# Varying a nanobody against a bacterial glycine cleavage system H protein

Target sequence: MKFTDSHEWIEIESNQTGIVGVSIFAQKELGDVVYVELPTIGKQVNEGQEVAVLESTKAAADVYSPVSGTIIAVNEMLNKAPELINQSPEKDGWIFKIGLSNPAELDLLMDSTEYQAMLNGA

Starting nanobody sequence: DVQLVESGGGLVQPGGSLRLSCVASGFTFRYHMMGWVRQAPGKGLEWVSEIRSRGHTYYADSVKGRFAISRDNAKNTLYLQMNRLKPEDTAVYYCARGEFQGLSVDYAGQGTQVTVSS

Computed backbone of the complex, before any changes:
Amino acid sequence: MKFTDSHEWIEIESNQTGIVGVSIFAQKELGDVVYVELPTIGKQVNEGQEVAVLESTKAAADVYSPVSGTIIAVNEMLNKAPELINQSPEKDGWIFKIGLSNPAELDLLMDSTEYQAMLNGA
Amino acid sequence: DVQLVESGGGLVQPGGSLRLSCVASGFTFRYHMMGWVRQAPGKGLEWVSEIRSRGHTYYADSVKGRFAISRDNAKNTLYLQMNRLKPEDTAVYYCARGEFQGLSVDYAGQGTQVTVSS
Repeated sequence: MKFTDSHEWIEIESNQTGIVGVSIFAQKELGDVVYVELPTIGKQVNEGQEVAVLESTKAAADVYSPVSGTIIAVNEMLNKAPELINQSPEKDGWIFKIGLSNPAELDLLMDSTEYQAMLNGA
Repeated sequence: DVQLVESGGGLVQPGGSLRLSCVASGFTFRYHMMGWVRQAPGKGLEWVSEIRSRGHTYYADSVKGRFAISRDNAKNTLYLQMNRLKPEDTAVYYCARGEFQGLSVDYAGQGTQVTVSS
């Protein structure tokens, strides 16, 4: 699992496909999620581009893509149960799947150790 | 300890330019999103710009096309190039380390005054 400084995670499934969500830290900062604006399947996105919106009782936050690629799936359960992002942010609360167009971009992301160091102010 | 030290402010005429600098220490600068916030006299804090660890930049609508944020990770330094300055840009500008998308700032510097006046 790799992380961004904007608190998205990506997990590589197979064959250059990644699953994307927000970290445990991100959902704690955001609060109770009440709505998710999911991306359109087939959309091409650049690394760092806004892909989805999470709306909480406190605020709205953009979800940025960790990598460049094409949106190949979305978690439609979030239409009925957006609280999955709070309850299971790094597993069942996944937001979209992306087909990577530039796998080398993964090398610029933080691993779990680096991400924890960032969260601890190191 | 985390330290952020701003410099480069001053008095400038409308249409002029300034370059702000912020030297950071006490943390791994290259991992963190960094940004600028400002406070005009008698007003609250206003988010101005931020830059991600990988170099992506974001701007408030009020400064788009006039301001350019940048970073030098080797020097632990954040910059803000301000062009075509207007009287409404008059504020104390703070260098900030972001915690989550401009919703919160976990550390800010002492600030540097920018005054745009004829």

The target was a bacterial H protein, the lipoyl carrier of the glycine cleavage system, and the binder was a nanobody (VHH) of 118 residues. Numbering runs sequentially along each chain and does not follow an antibody scheme.

The modelled site drew on several parts of the target. Strands supplied His7, Ala61, Asp62 and Tyr64, and loops added Asp5, Ser6, Glu47 and Met110. Phe25, Ala26 and Glu29 lay in one helical stretch, with Glu114 and Met118 in another near the C terminus. The surface thus mixed acidic groups with aromatic rings and methionines.

Each step altered the best design so far, called the baseline, and was compared with it. All structures and binding effects here were computed rather than measured, and they may be mistaken.

1. The first substitution was Gln101 to Ala, in the nanobody's third binding loop, CDR3. The starting design had no reliable placement on the target, so the glutamine had no assignable partners. The variant performed about the same in silico and was not kept. Its placement was uncertain too, leaving no structural account of what trimming the side chain did.

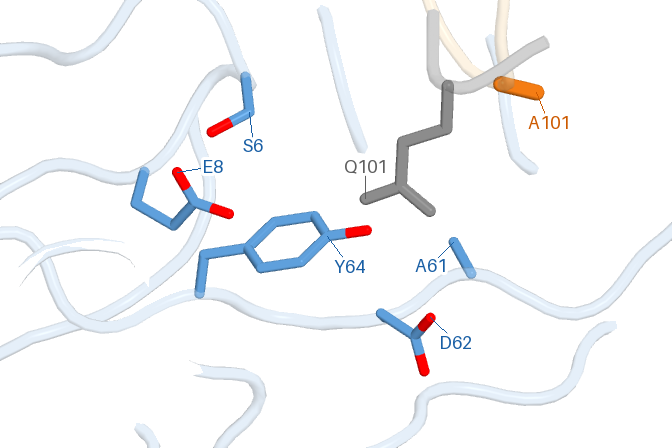
Gln101 to Ala, with the old side chain in gray, the new one in orange, and target residues Ser6, Glu8, Ala61, Asp62 and Tyr64 in blue. Here and below, any dashes link polar atoms that lie close in one sampled model; the text follows the consensus of the predictions, so the two can differ.

2. His32 to Met in CDR1 was paired with Arg52 to Lys in CDR2, again with no dependable contacts for the original residues. The pair underperformed the baseline in silico. The nanobody still could not be positioned with confidence, so contacts did not explain the decline.

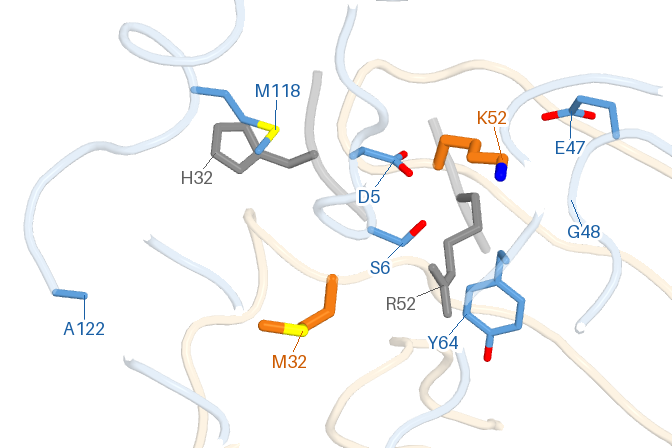
Arg52 to Lys and His32 to Met, shown with target residues including Asp5, Ser6, Tyr64 and Met118.

3. This step combined Gly26 to His in CDR1 with Glu99 to Tyr in CDR3, neither old residue having defined partners. Together they were expected to enhance affinity greatly, and the variant became the baseline. A defined pose appeared, in which Tyr99 hydrogen-bonded through its backbone to the target's His7 and lay against Phe25 and Glu29. His26 made no consistent contact. Replacing a negative charge near the target's Glu29 with an aromatic ring plausibly helped, although this step alone could not divide the credit.

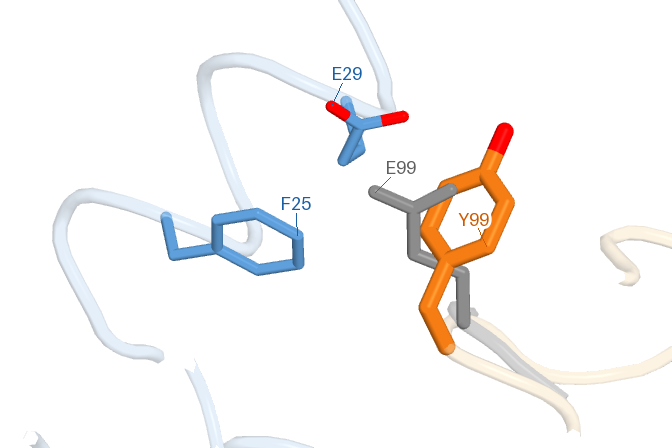
Glu99 to Tyr, shown with target residues Phe25 and Glu29.

4. Next came Tyr31 to Arg and Phe100 to Ser. In the new baseline, Tyr31 of CDR1 rested on the target's Met110, Glu114 and Met118, while Phe100 of CDR3 fitted among His7, Ala26, Glu29 and Ala61. The variant underperformed badly in silico and no longer had a trustworthy pose. Exchanging both rings for polar side chains probably removed packing on separate patches at once.

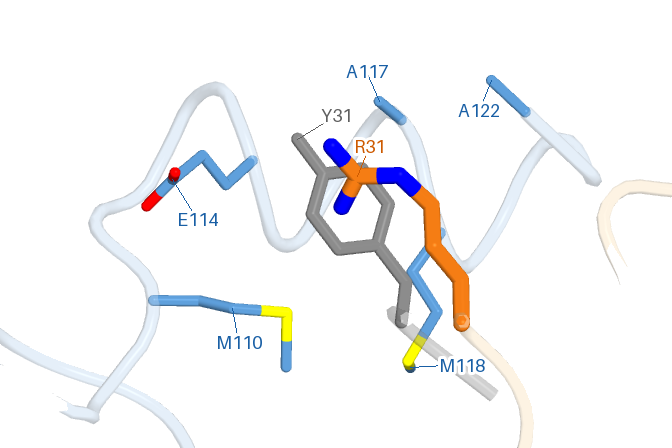
Tyr31 to Arg, shown with target residues including Met110, Glu114 and Met118.

5. Tyr31 to His and Met33 to Phe both fell in CDR1. Tyr31 covered the target's methionine patch, and Met33 lay against the target's Asp5 and Ser6, with a backbone hydrogen bond to Asp5. These substitutions were expected to reduce affinity sharply. His31 still reached Met110 and Glu114, but Phe33 only grazed Asp5. The binder's Arg52 also lost its hydrogen bonds to the target's Ser6 and Tyr64, and its Tyr58 came away from Tyr64. A rigid ring may have fitted poorly where flexible methionine had been, displacing the neighboring CDR2.

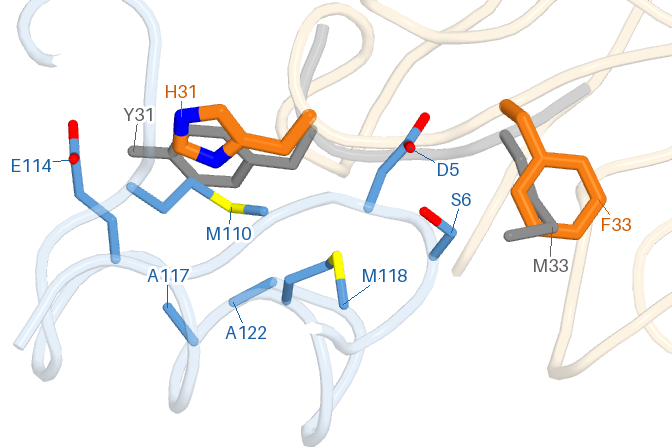
Tyr31 to His and Met33 to Phe, shown with target residues including Asp5, Ser6, Met110 and Glu114.

6. Ser53 to Ile changed a small CDR2 residue that sat against the target's Asp5 and hydrogen-bonded to it through both backbone and side chain. In silico, the variant underperformed by a wide margin. Ile53 retained the backbone bond and the packing but had no hydroxyl to offer the carboxylate. Farther away, the binder's His32 gained contact with the target's Gly121, while Tyr31 lost Met110, Glu114 and Met118, suggesting that the added bulk had shifted the nanobody.

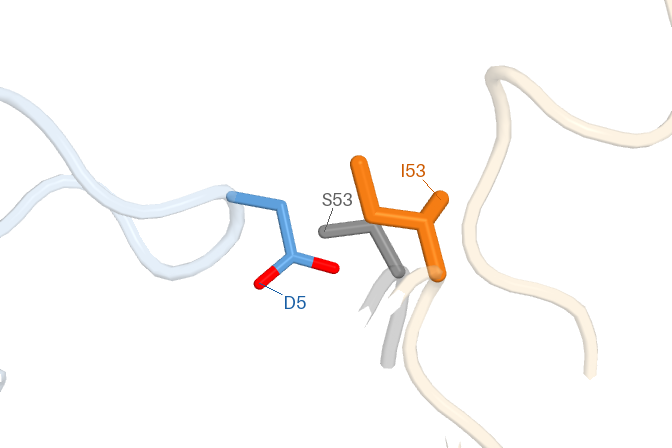
Ser53 to Ile, shown with target residue Asp5.

7. In CDR3, Gln101 to Leu replaced a residue that touched the target's Ala61 and hydrogen-bonded to the backbone of Asp62. It was expected to reduce affinity substantially. Leu101 kept the Ala61 contact but could not make the bond. The binder's Phe100 traded Ala61 for the target's Phe25 and Leu30, and hydrogen bonds from the binder's Arg52 to Tyr64 and from Tyr58 to Gly48 disappeared. The glutamine amide may have helped hold the interface in register.

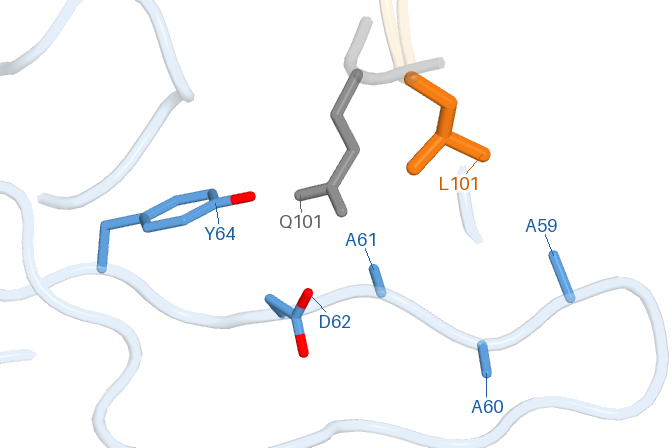
Gln101 to Leu, shown with target residues including Ala61, Asp62 and Tyr64.

8. Tyr58 to Arg and Phe100 to Arg were made together. Tyr58, at the end of CDR2, leaned on the target's Tyr64 and hydrogen-bonded to the backbone of Gly48, while Phe100 lay by the target's His7, Ala26, Glu29 and Ala61. The result underperformed severely in silico, with no dependable binding pose. Although the site carried several acids, positive charge apparently could not replace aromatic packing at one or both positions.

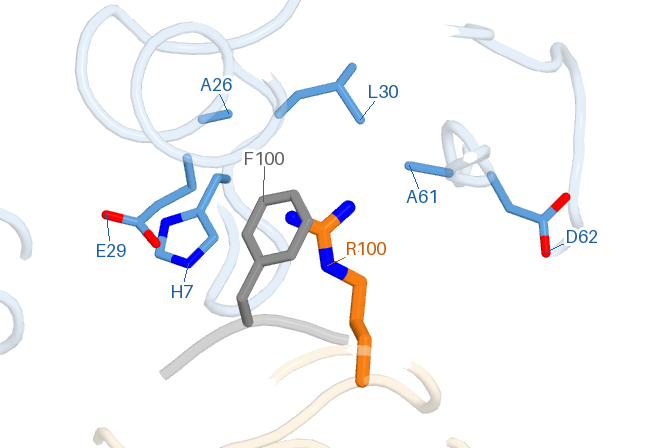
Phe100 to Arg, with the variant laid onto the earlier design's pose beside target residues including His7, Ala26, Glu29 and Ala61.

9. Tyr31 to His was combined with Tyr99 to Glu, which restored the starting residue at that position. Tyr31 had contacted the target's Met110, Glu114 and Met118, and Tyr99 its His7, Phe25 and Glu29. The combination was expected to reduce affinity greatly. His31 held on to Met110 and Glu114, but Glu99 merely brushed His7, and the binder's Arg52 lost its bond to Tyr64. Lost ring packing and repulsion from the target's Glu29 were plausible causes.

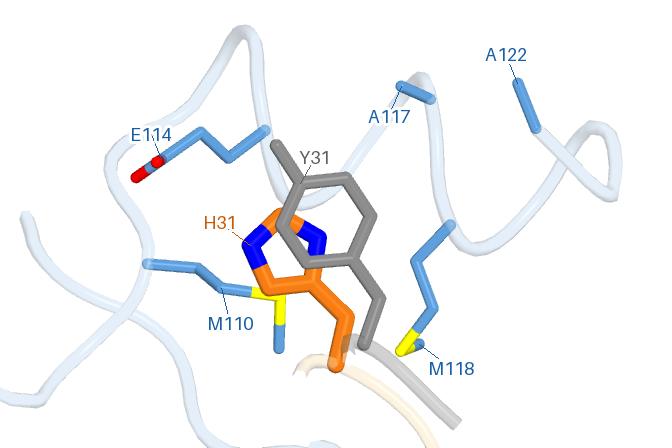
Tyr31 to His, shown with target residues including Met110, Glu114 and Met118.

10. Ser53 to Thr added a methyl group to the side chain that hydrogen-bonded to the target's Asp5. This variant underperformed heavily in silico. Thr53 reproduced the serine's contacts, yet the binder's Met33 lost its backbone bond to Asp5, and Tyr31 left the target's Met110 and Glu114. Taken with the isoleucine result, this suggested that a hydroxyl was not enough and that a branched side chain here disturbed CDR1.

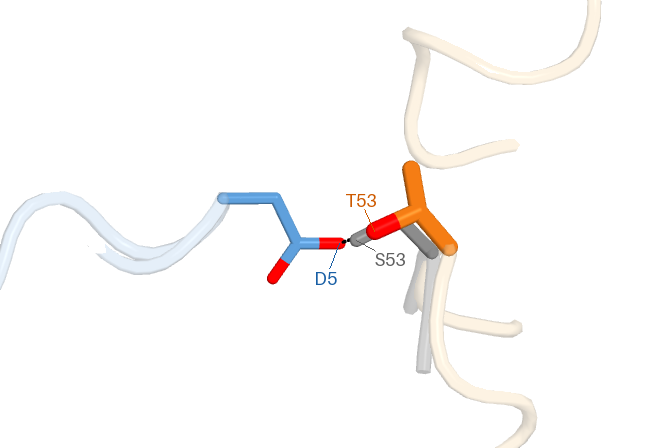
Ser53 to Thr, shown with target residue Asp5.

11. Both CDR2 arginines changed in this step, Arg52 to Ser and Arg54 to Gly. Arg52 had lain against the target's Asp5 and Tyr64 and hydrogen-bonded to Ser6 and Tyr64. Arg54 had contacted Glu47 and Leu109, forming a salt bridge with Glu47 and a hydrogen bond to the backbone of Pro66. The pair was expected to reduce affinity steeply, and no reliable pose remained. The short replacements presumably lacked the reach and charge that suited this acidic region.

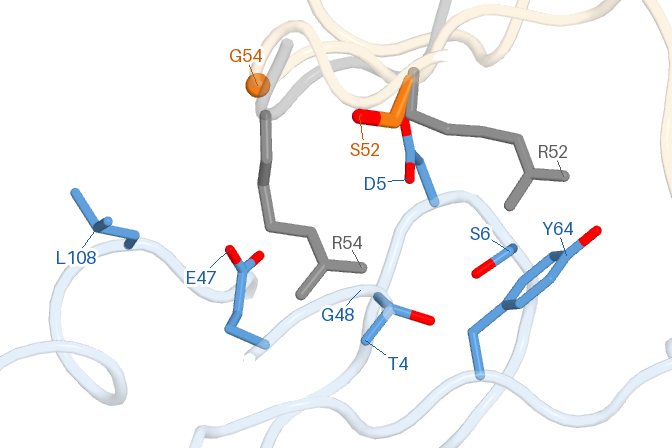
Arg54 to Gly and Arg52 to Ser, shown with target residues including Asp5, Ser6, Glu47 and Tyr64.

12. Arg30 to Lys in CDR1 accompanied another Arg52 to Ser substitution. Arg30 only skimmed the target's Glu114, whereas Arg52 engaged Asp5, Ser6 and Tyr64. The variant underperformed in silico. Lys30 had no stable partner, Ser52 scarcely reached Asp5, and the binder's Tyr31 lost its whole patch. New CDR3 contacts, from Leu103 to the target's Ala59 and from Ser104 to Glu29, suggested a shifted pose that did not make up for the losses.

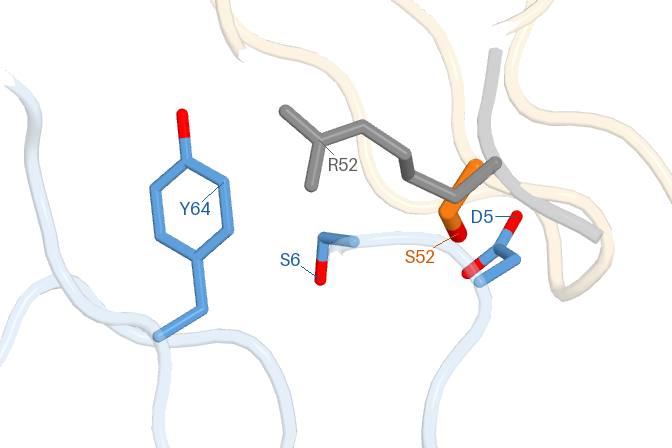
Arg52 to Ser, shown with target residues Asp5, Ser6 and Tyr64.

13. Tyr31 to His was made alone, changing the ring that rested on the target's Met110, Glu114 and Met118. It outperformed the baseline in silico and was carried forward. His31 touched the same residues, and the binder's Arg52 lost its bond to Ser6, so the contacts did not explain the gain. The result did clarify steps 5 and 9, whose large losses could now be traced to adding Met33 to Phe and Tyr99 to Glu, respectively.

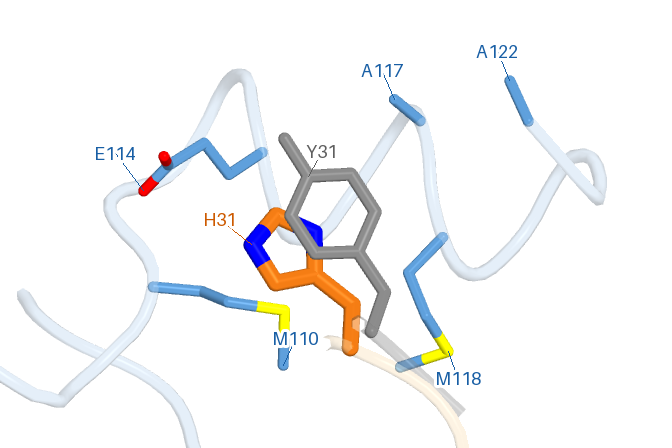
Tyr31 to His, shown with target residues Met110, Glu114, Ala117, Met118 and Ala122.

14. Arg54 to Trp replaced the residue that paired with the target's Glu47, touched Leu109 and bonded to the backbone of Pro66. The substitution was expected to reduce affinity by a large amount. Trp54 spread across the target's Thr4, Glu47, Gly48, Pro66 and Leu109, but made neither the salt bridge nor the hydrogen bond. The binder's His56 also lost a bond to Glu47, and Tyr99 lost contact with Glu29. Broader packing seemed a poor exchange for matched charge and hydrogen bonding.

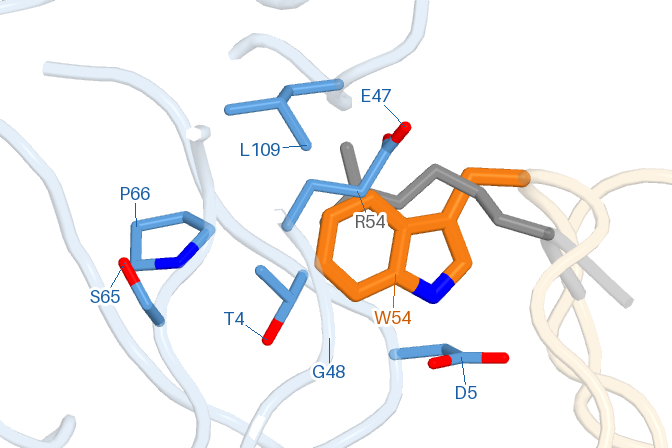
Arg54 to Trp, shown with target residues including Thr4, Glu47, Gly48, Pro66 and Leu109.

15. The next substitution was Arg52 to His. In this baseline the arginine lay against the target's Asp5 and Tyr64 and hydrogen-bonded to the latter. Histidine underperformed in silico. It preserved the packing but not the bond, perhaps because it was shorter, and its mostly neutral ring would have offered Asp5 less attraction.

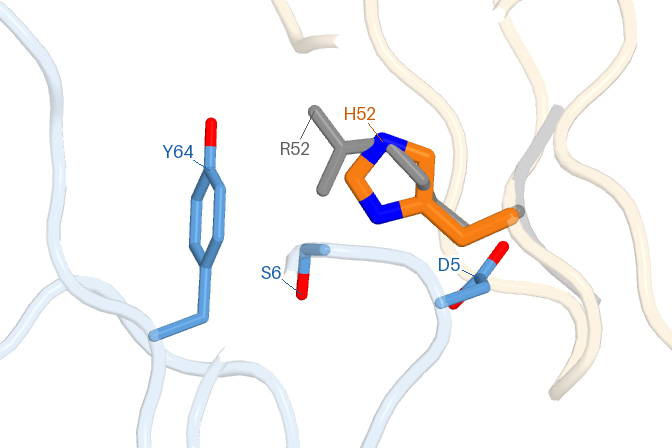
Arg52 to His, shown with target residues Asp5, Ser6 and Tyr64.

16. Arg52 to Lys put a different positive group in place of the one touching the target's Asp5 and Tyr64. This was expected to reduce affinity strongly. Lys52 contacted Asp5 but lost Tyr64 entirely. Charge alone therefore seemed insufficient. Arginine and histidine both have flat groups that can lie against a tyrosine ring, although the milder loss in the serine-containing variant of step 12 suggested that this was not the whole explanation.

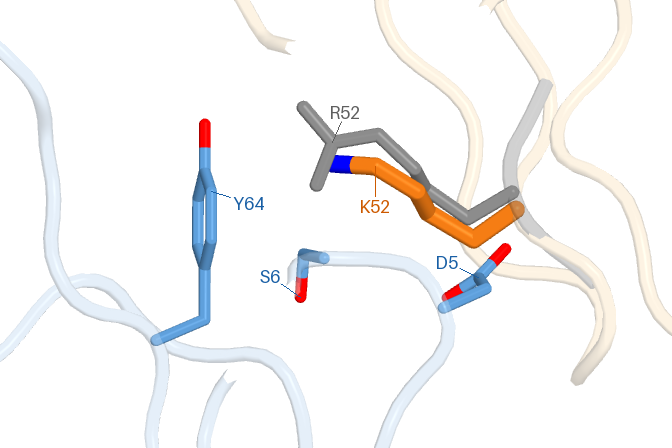
Arg52 to Lys, shown with target residues Asp5, Ser6 and Tyr64.

17. Ser53 to Asp was paired with Gln101 to Leu, altering side chains that hydrogen-bonded to the target's Asp5 and the backbone of Asp62, respectively. In silico, the pair greatly underperformed. Asp53 kept its backbone bond but brought a negative charge close to Asp5, while Leu101 touched Ser6, Ala61 and Tyr64 without bonding to Asp62. Contacts elsewhere rearranged, with the binder's Thr28 gaining a bond to the target's Ala122 and Arg97 losing one to Gly121. Charge repulsion and the missing amide could both have contributed.

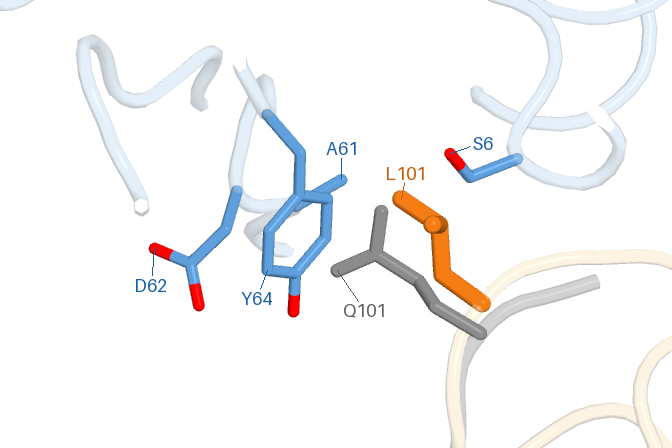
Gln101 to Leu, shown with target residues Ser6, Ala61, Asp62 and Tyr64.

18. Ser53 to Ile and Tyr58 to Asp changed residues that contacted the target's Asp5 and Tyr64, respectively. They were expected to reduce affinity drastically, and the nanobody could no longer be placed reliably. Isoleucine had already fared poorly alone, and replacing a ring with an acid on this acidic surface may have compounded the problem.

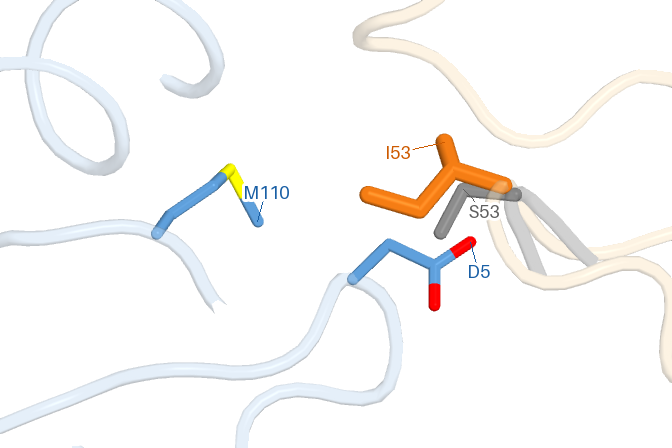
Ser53 to Ile, shown with target residues Asp5 and Met110.

19. His32 to Arg was combined with Tyr58 to Phe. His32 rested on the target's Met118, and Tyr58 on Tyr64, without its earlier bond to Gly48. The pair was expected to enhance affinity and became the baseline. Arg32 kept the Met118 contact and added a hydrogen bond to that residue's backbone, while the binder's His31 lost touch with it. Phe58 stayed against Tyr64. The longer arginine may have helped by reaching the carbonyl, and the tyrosine hydroxyl looked dispensable, but neither substitution was tested alone.

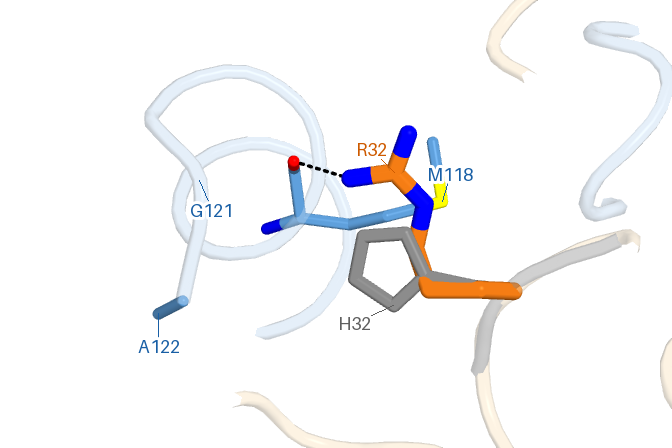
His32 to Arg, shown with target residues Met118, Gly121 and Ala122.

The design from step 19 was the best overall and far outperformed the starting nanobody in silico, with a confidently predicted interface. It carried Gly26 to His, Tyr31 to His, His32 to Arg, Tyr58 to Phe and Glu99 to Tyr.

Final nanobody sequence: DVQLVESGGGLVQPGGSLRLSCVASHFTFRHRMMGWVRQAPGKGLEWVSEIRSRGHTFYADSVKGRFAISRDNAKNTLYLQMNRLKPEDTAVYYCARGYFQGLSVDYAGQGTQVTVSS

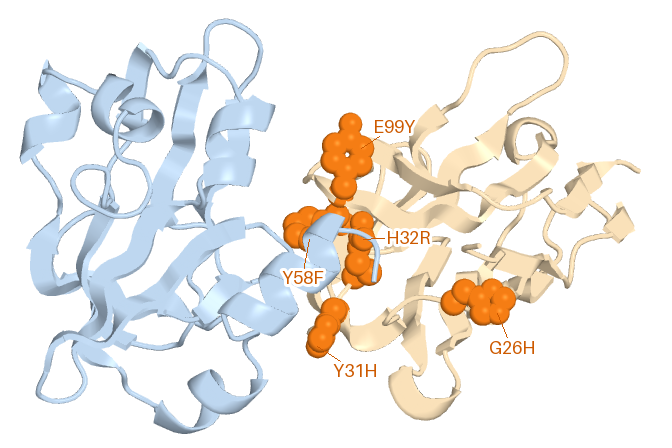
The whole final complex, with the target in pale blue, the binder in pale orange, and the side chains that differ from the start as orange spheres.

Against this target, the predictions favored aromatic residues at binder positions 99 and 100, covering the target's His7, Phe25, Ala26 and Glu29, followed by a glutamine at 101 that could bond to the Asp62 backbone. The evidence for Phe100 was less direct, since it was only ever changed alongside another residue. In CDR1, they favored His31 against the target's Met110 and Glu114, and a flexible Met33 against Asp5 and Ser6. Arg32, reaching the target's Met118, was favored jointly with Phe58 on Tyr64.

In CDR2, the preferred pattern was a small serine between two arginines, with Arg52 against the target's Asp5 and Tyr64, Ser53 bonded to Asp5, and Arg54 paired with Glu47, which the binder's His56 also engaged. The predictions argued against branched side chains at 53, bulky rings at 33 or 54, leucine at 101, and acids facing the target's Asp5 or Glu29. Even conservative replacements, such as lysine at 52 or threonine at 53, carried large predicted costs.